Designing a minibinder against an iron dependent repressor

The site poses a problem of mixed chemistry: a binder must cover small nonpolar patches while accommodating the charged side chains and exposed backbone around them. The target is the N-terminal DNA binding domain of an iron dependent repressor from Bacillota, and the binder has 78 residues. All structures and outcomes here are computed, and none has experimental confirmation.

Target sequence: MNIHESAEDYLEKILMLQEQKGSVRSIDIAVAMGFSKPSVSVAMKNLRENGYISMDPDGFIKLEQPGMEIAQRIYGRHRKLTAFLWR

Starting binder: SEKEKRKAALIQAAKDFVQSFILLIKAILELIQAIKESKDGSPEALKKVKMKADDVHWAKLDFIDNGKDYIENYKKNQ

Computed backbone of the complex, before any changes:
């Protein structure tokens, strides 16, 4: 699996879930993406180590600036494409 | 069948439980290593200790949750 593509998918999903629900935990991501909870836990640890996200003591995920920039680029592209297709 | 689906879910819950235990142990070992590396007191090393301690906290919560899921699936297959 291409690690770059996997990380971007997670970051975009985090942004989408924050917009929909206002807060995000690893379980929300696992349910939304259909991945096992341990697999998502490993992915979240990697994103934290690389500075893309942070987590509070209750497990709520926050996008840091580098992660937000990536997520917004991809999510903005998807929103523009969706709006174009519905014209 | 529903019986086969419950059995598959039990097997997956067991795998997730074992994997979450392994991840917890790895997080603890990483914390121990970070503590050893922090003996010079550098701000960067101390920040890493805090990060690894937080990782242990989250891995513990995951392990507990996966253990509860395993128990529930075991009961459903009795």
């Amino acid at each position: 699996m291409n690690i770059h593509e996997s990380a971007e998918d997670y970051l975009e999903k985090i942004l989408m879930l924050q917009e929909q629900k206002g807060s995000v935990r690893s379980i929300d991501i696992a349910v939304a993406m259909g991945f096992s909870k341990p697999s998502v836990s490993v992915a979240m640890k990697n994103l934290r180590e690389n500075g893309y996200i942070s987590m509070d003591p209750d497990g709520f995920i926050k996008l840091e600036q580098p992660g937000m920039e990536i997520a917004q680029r991809i999510y903005g592209r998807h929103r523009k494409l969706t709006a174009f297709l519905w014209r | 069948s529903e019986k086969e689906k419950r059995k598959a879910a039990l097997i997956q819950a067991a795998k997730d439980f074992v994997q979450s235990f392994i991840l917890l142990i790895k997080a603890i070992l990483e914390l121990i290593q970070a503590i050893k590396e922090s003996k010079d007191g550098s701000p960067e090393a101390l920040k890493k200790v805090k990060m690894k301690a937080d990782d242990v906290h989250w891995a513990k919560l995951d392990f507990i949750d996966n253990g509860k899921d395993y128990i529930e699936n075991y009961k459903k297959n009795q």

In the starting model, two binder helices meet the target. The first covers target Pro38 and Val42. The second runs past the charged target residues Lys37, Lys45, Arg48 and Glu49 and reaches the strand and loop around target Met55 to Pro57. Each trial makes two substitutions in the best binder so far, called the incumbent. Target residues are always labelled as such; all others belong to the binder.

1. W58Y and K60F. Trp58 packs against target Arg48, Met55 and Asp56 and hydrogen bonds to the backbone of the last; Lys60 has no steady contact. The variant is predicted to bind better and becomes the incumbent. Tyr58 still packs against target Arg48 and Met55 and now bonds to the backbone of both target Met55 and Asp56. Phe60 makes no steady contact, and Glu30 loses its salt bridge to target Lys45. A ring tipped with a hydroxyl plausibly suits this exposed backbone, though neither substitution is tested alone.

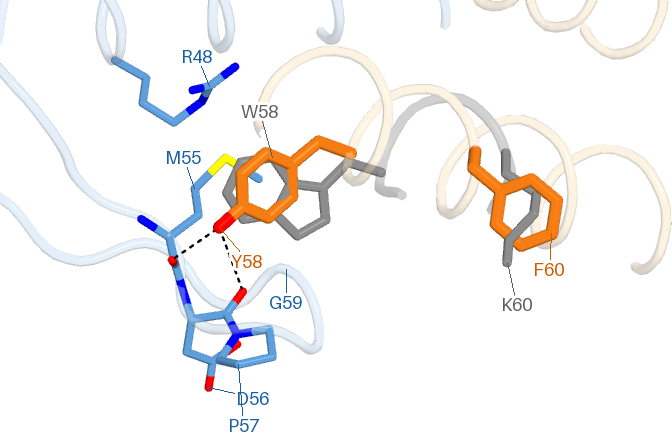
W58Y and K60F near target Arg48, Met55, Asp56, Pro57 and Gly59, with old side chains gray, new ones orange and target residues blue. Only one of the repeated predictions is pictured each time, with dashes for its possible hydrogen bonds; the discussion ignores those that don't recur across predictions.

2. E30I and D54S. Glu30 only grazes target Lys45, as Asp54 does target Arg48. Predicted binding after these substitutions is greatly reduced, and the model finds no reliable pose. Removing two acids near basic target residues may weaken electrostatic attraction, but such slight contacts do not explain so large a loss.

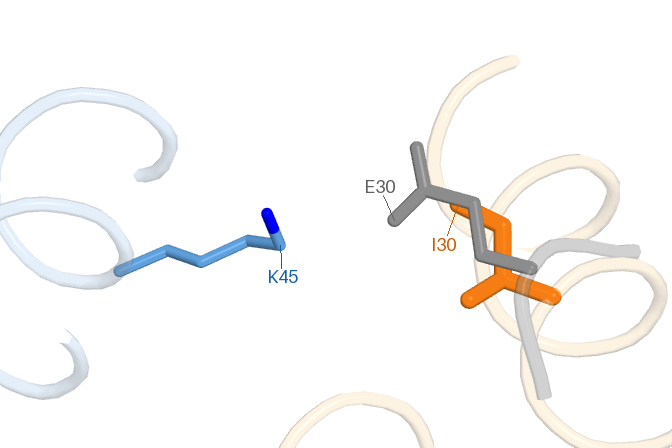
E30I beside target Lys45.

3. L23Q and M51I. Leu23 rests on target Pro38 and Val42, and Met51 on target Glu49. Relative to the incumbent, predicted affinity decreases sharply. Ile51 keeps its contact, but Gln23 merely brushes target Val42, and Leu61 stops packing against target Asp58. A polar amide is probably a poor cover for the nonpolar patch that leucine occupied.

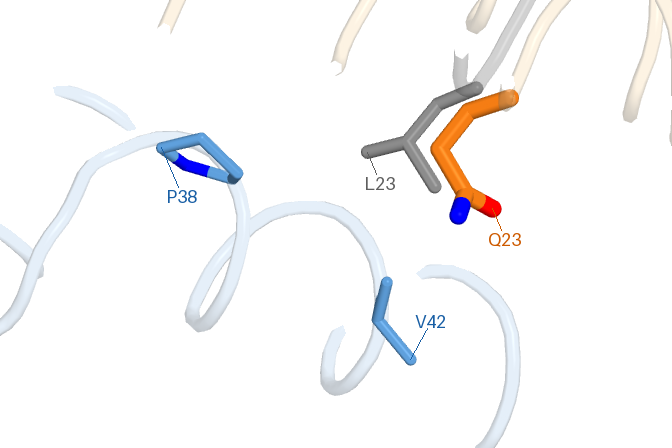
L23Q with target Pro38 and Val42.

4. D54A and H57Y. Asp54 lightly touches target Arg48, and His57 hydrogen bonds to the backbone of target Pro57. The substitutions enhance predicted affinity, and both are carried forward. Ala54 remains marginal, while Tyr57 keeps the hydrogen bond and also packs against the proline, as aromatic rings often do. Elsewhere, Asp55 gains packing with target Glu49, Glu30 regains its salt bridge to target Lys45 while nearing target Glu49, and Leu61 leaves target Asp58. Tyrosine offers the more obvious explanation, but the credit belongs to the pair.

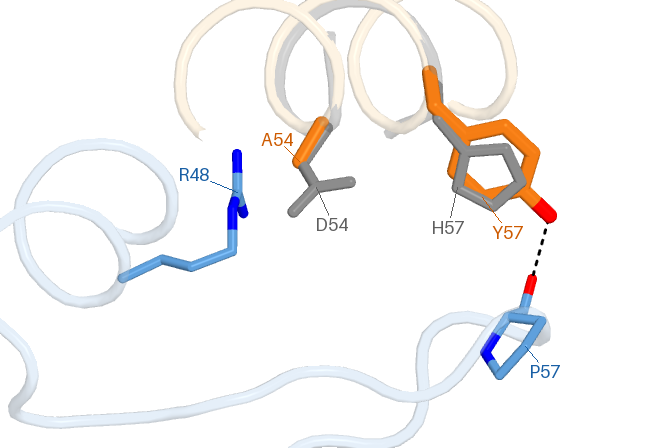
H57Y and D54A with target Arg48 and Pro57.

5. K52L and Y57I. Lys52 forms a salt bridge with target Glu49 while lying near the like charge of target Lys45; Tyr57 packs against and bonds to target Pro57. This variant is expected to bind far worse and is dropped. No dependable pose emerges. Both new side chains are pure hydrocarbon, so the loss of a charge pair, of a polar ring, or of both could be responsible.

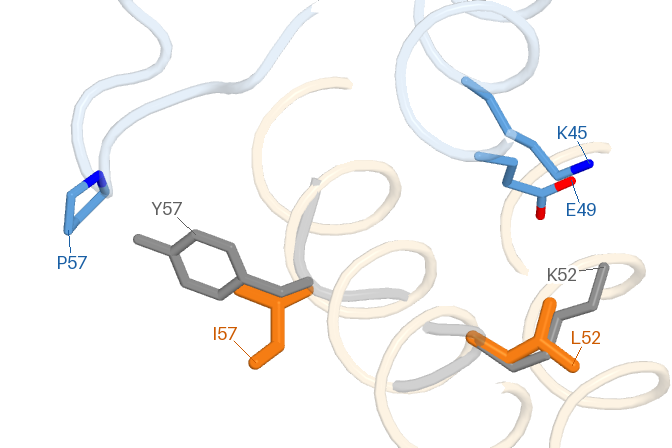
Y57I and K52L laid onto the incumbent's pose, with target Lys45, Glu49 and Pro57.

6. D16Q and Y57V. Asp16 lies against target Pro38, and Tyr57 holds target Pro57. Modelled binding is much reduced, with no convincing placement of the binder. Valine is short and cannot hydrogen bond through its side chain, so it probably cannot replace the ring. Losing the acid at position 16 may also matter.

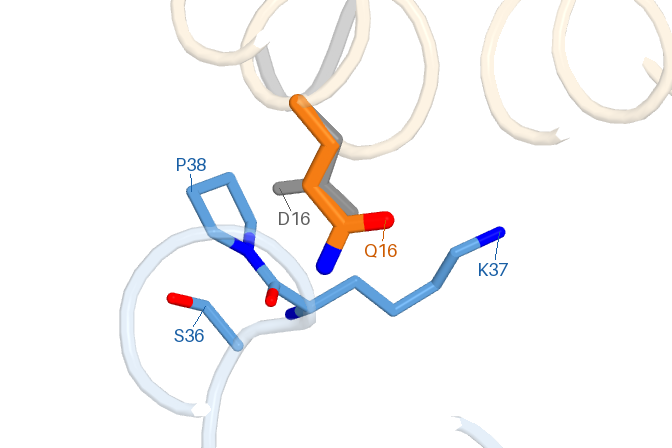
D16Q laid onto the incumbent's pose, with target Ser36, Lys37 and Pro38.

7. K52M and N66R. Lys52 pairs with target Glu49, and Asn66 hydrogen bonds to target Lys37. Computed affinity falls far below the incumbent's, and the pose becomes uncertain. Methionine cannot form the salt bridge, and arginine would bring positive charge toward a target lysine. Either could account for the decline.

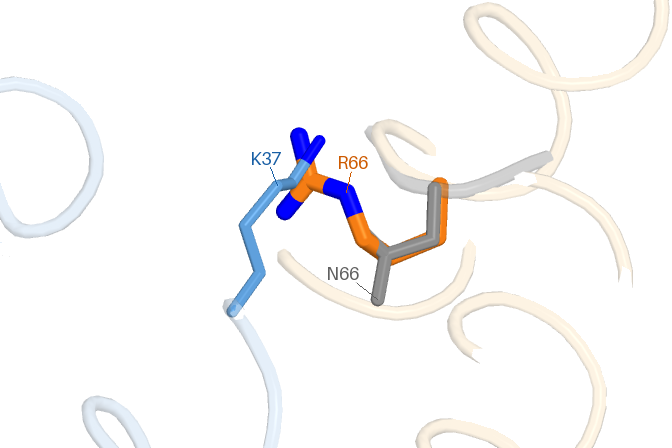
N66R laid onto the incumbent's pose, beside target Lys37.

8. M51I and Y74F. Met51 packs against target Glu49, while Tyr74 has no steady contact. These substitutions are about neutral for predicted affinity, so the incumbent stays. Ile51 packs against the same glutamate, and Phe74 makes no lasting contact either. The apparent tolerance of M51I points to L23Q as the likelier cause of the loss in trial 3.

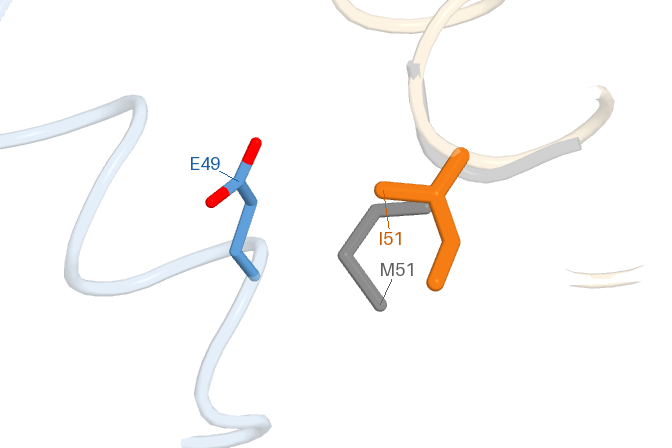
M51I beside target Glu49.

9. E30Q and Y58L. Glu30 forms a salt bridge with target Lys45 and sits near target Glu49. Tyr58 packs against target Arg48 and Met55 and bonds to the nearby backbone. The variant is predicted to bind much more weakly and is set aside, with no trustworthy pose. Leucine offers neither a flat ring nor a hydrogen bonding group, which may be the main cost, though glutamine also gives up a charge.

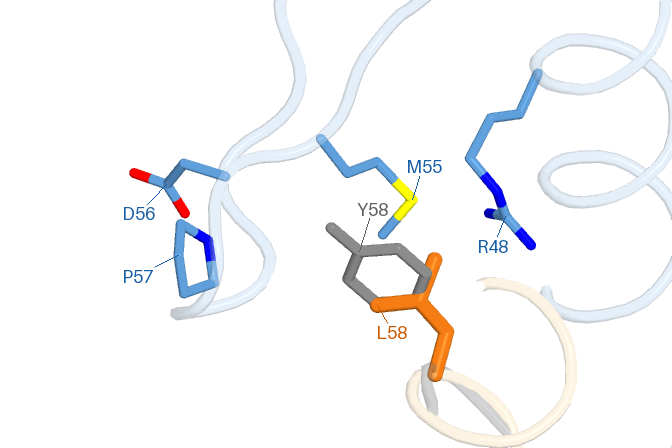
Y58L laid onto the incumbent's pose, with target Arg48, Met55, Asp56 and Pro57.

10. D55K and D62Y. Asp55 forms a salt bridge with target Arg48 and packs against target Lys45 and Glu49, despite sharing the latter's charge. Asp62 hydrogen bonds to target Ser41. Predicted binding drops steeply, and the model cannot settle on an arrangement. Lysine would put a positive charge between two basic target residues, and tyrosine may be too bulky for the aspartate's place.

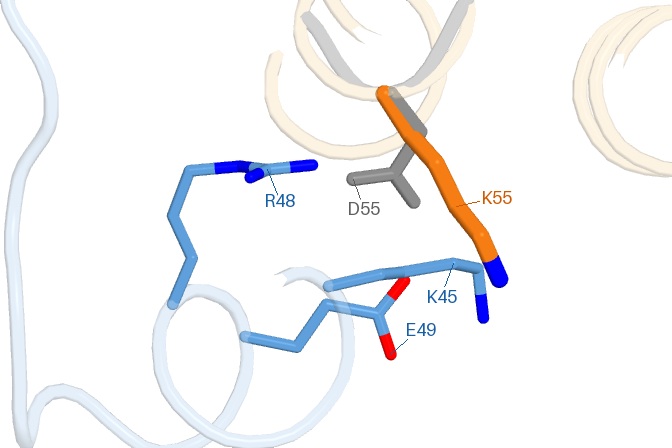
D55K laid onto the incumbent's pose, with target Lys45, Arg48 and Glu49.

11. M51Y and A54K. Met51 leans on target Glu49, and Ala54 just reaches target Arg48. Expected affinity decreases greatly against the incumbent, and no pose is well supported. Lys54 might repel the arginine, or the ring at position 51 might crowd a spot where methionine and isoleucine both fit.

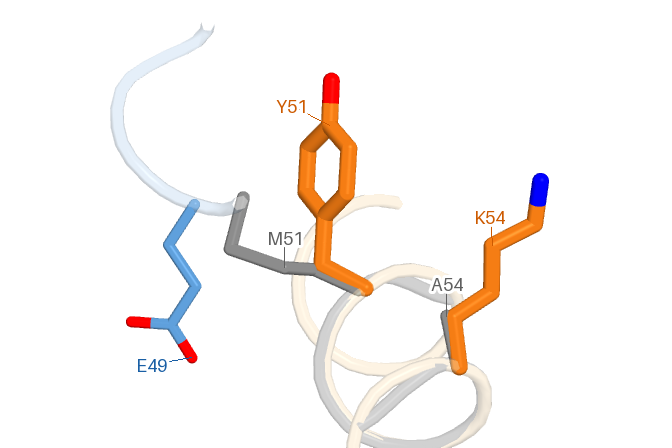
M51Y and A54K laid onto the incumbent's pose, with target Glu49.

12. D16Y and D55W. Asp16 touches target Pro38, and Asp55 sits among target Lys45, Arg48 and Glu49. The substitutions strongly reduce predicted affinity and leave the pose unresolved. Two small acids have become large aromatics, so crowding and the lost salt bridge to target Arg48 are both plausible causes.

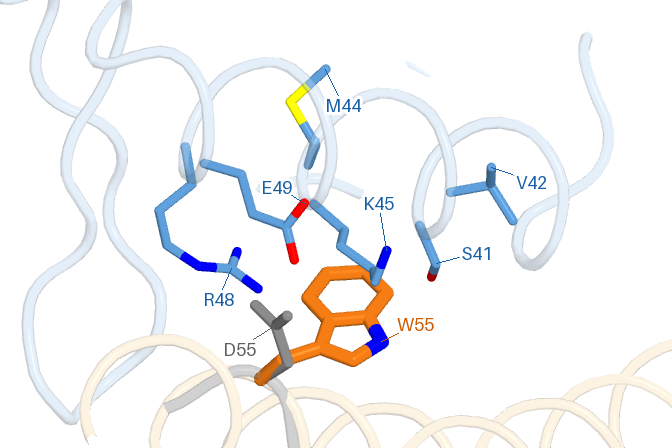
D55W laid onto the incumbent's pose, with target Ser41, Val42, Met44, Lys45, Arg48 and Glu49.

13. D16E and D69S. Asp16 packs against target Pro38, and Asp69 forms a salt bridge with target Lys37. The variant is modelled as a far weaker binder and is discarded. It has no reliable pose. Serine cannot supply the charge that pairs with the lysine, while glutamate keeps its charge but may be too long for position 16.

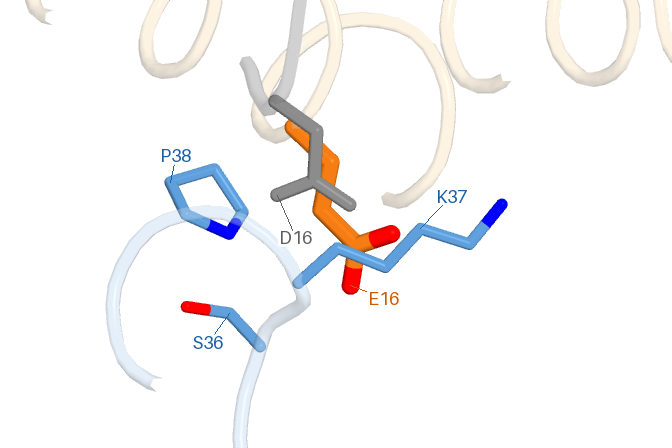
D16E with target Ser36, Lys37 and Pro38.

14. L23F and L61I. Leu23 covers target Pro38 and Val42, and Leu61 skims target Pro57. Computed binding is greatly reduced. Ile61 remains peripheral, while Phe23 packs against target Ser41, Val42 and Lys45 and no longer against target Pro38. Like Gln23 earlier, it leaves the proline, which suggests that leucine's shape matters as well as its nonpolar character. An effect of L61I cannot be excluded.

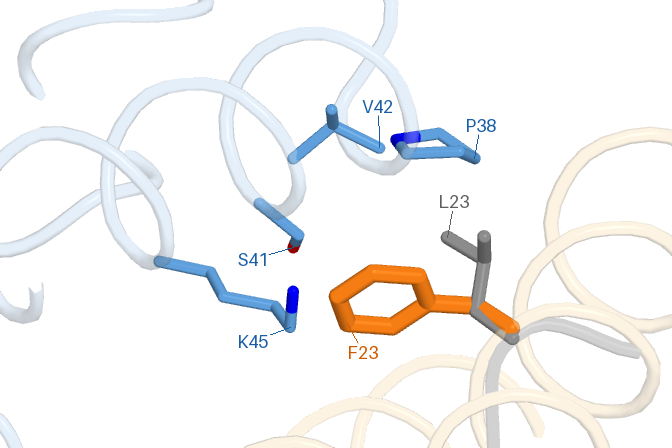
L23F with target Pro38, Ser41, Val42 and Lys45.

15. D16E and Y58A. Asp16 contacts target Pro38, and Tyr58 spans target Arg48, Met55 and Asp56. With the incumbent as reference, predicted affinity falls a long way, and no credible pose is found. Alanine removes the ring and hydroxyl, probably leaving a gap. However, D16E also appears in trial 13 and could contribute to both losses.

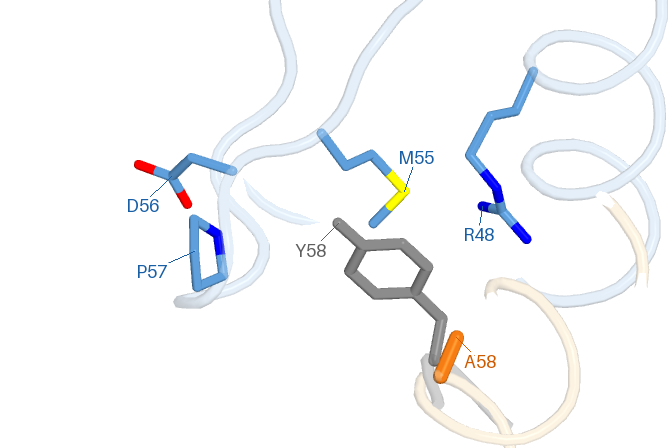
Y58A laid onto the incumbent's pose, with target Arg48, Met55, Asp56 and Pro57.

16. D16S and D55E. Asp16 sits against target Pro38, and Asp55 pairs with target Arg48. The substitutions lower expected affinity severely, and the binder's placement is uncertain. Glutamate preserves the charge, so position 55 may also demand a short side chain. Alternatively, the serine may be responsible, since every replacement of Asp16 has accompanied a large loss.

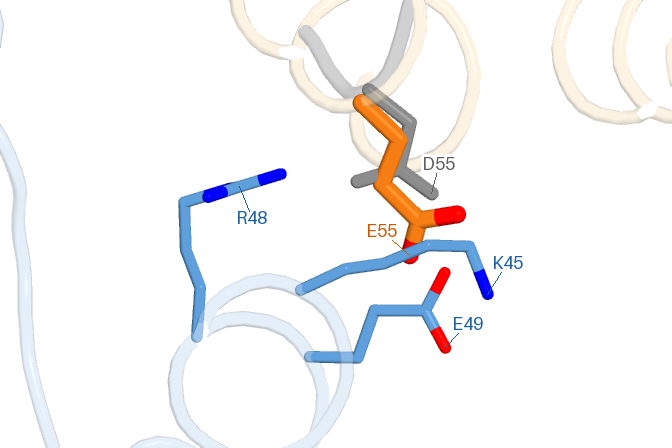
D55E laid onto the incumbent's pose, with target Lys45, Arg48 and Glu49.

17. A53K and N66Y. Ala53 has no steady contact, and Asn66 hydrogen bonds to target Lys37. The variant is predicted to bind better and replaces the incumbent. Lys53 makes no steady contact. Tyr66 packs against target Ile27 and Lys37 and hydrogen bonds to target Ser41 and the backbone of target Lys37. Asp16 gains packing and a salt bridge with that lysine, and Tyr58 reaches target Gly59, while Glu30 loses its pairing with target Lys45 and its proximity to target Glu49. Tyrosine's combined packing and hydrogen bonding likely helps, although it is not tested apart from A53K.

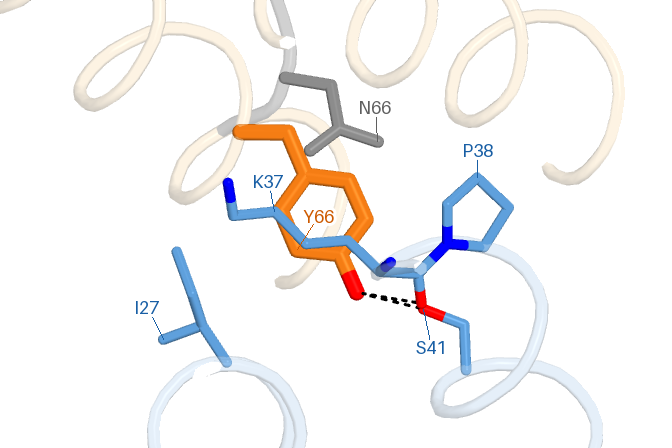
N66Y with target Ile27, Lys37, Pro38 and Ser41.

The best design overall comes from trial 17 and carries A53K, D54A, H57Y, W58Y, K60F and N66Y. Its interface is modelled with confidence, and it is predicted to bind far better than the starting binder.

Final binder: SEKEKRKAALIQAAKDFVQSFILLIKAILELIQAIKESKDGSPEALKKVKMKKADVYYAFLDFIDYGKDYIENYKKNQ

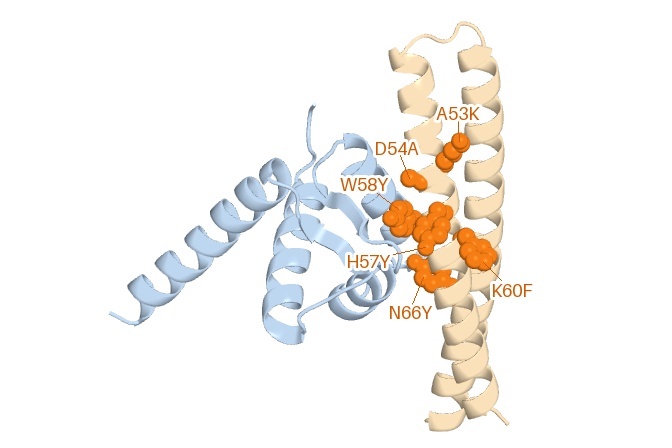
The whole final complex, with the target pale blue, the binder pale orange and side chains that differ from the start shown as orange spheres.

The predictions favor side chains that can both pack and hydrogen bond where this target exposes backbone: Tyr57 at target Pro57, Tyr58 at target Met55 and Asp56, and Tyr66 at target Lys37. They also favor leucine at position 23 over target Pro38 and Val42, with Gln19 helping to cover the proline. Position 51 accepts methionine or isoleucine.

Around these contacts, the favored design matches the target's charges. Asp16 and Asp69 pair with target Lys37, Asp55 with target Arg48, Asp65 with target Arg25, and Lys52 with target Glu49, while Asp62 hydrogen bonds to target Ser41.

The predictions disfavor aliphatic residues at 57 and 58, glutamine or phenylalanine at 23, removal of the charge at 52 or 69, and new positive charge facing target Lys37 or Arg48. They also argue against replacing Asp16 or Asp55, even with glutamate. Because every trial changes two residues, each preference for a single position remains an inference.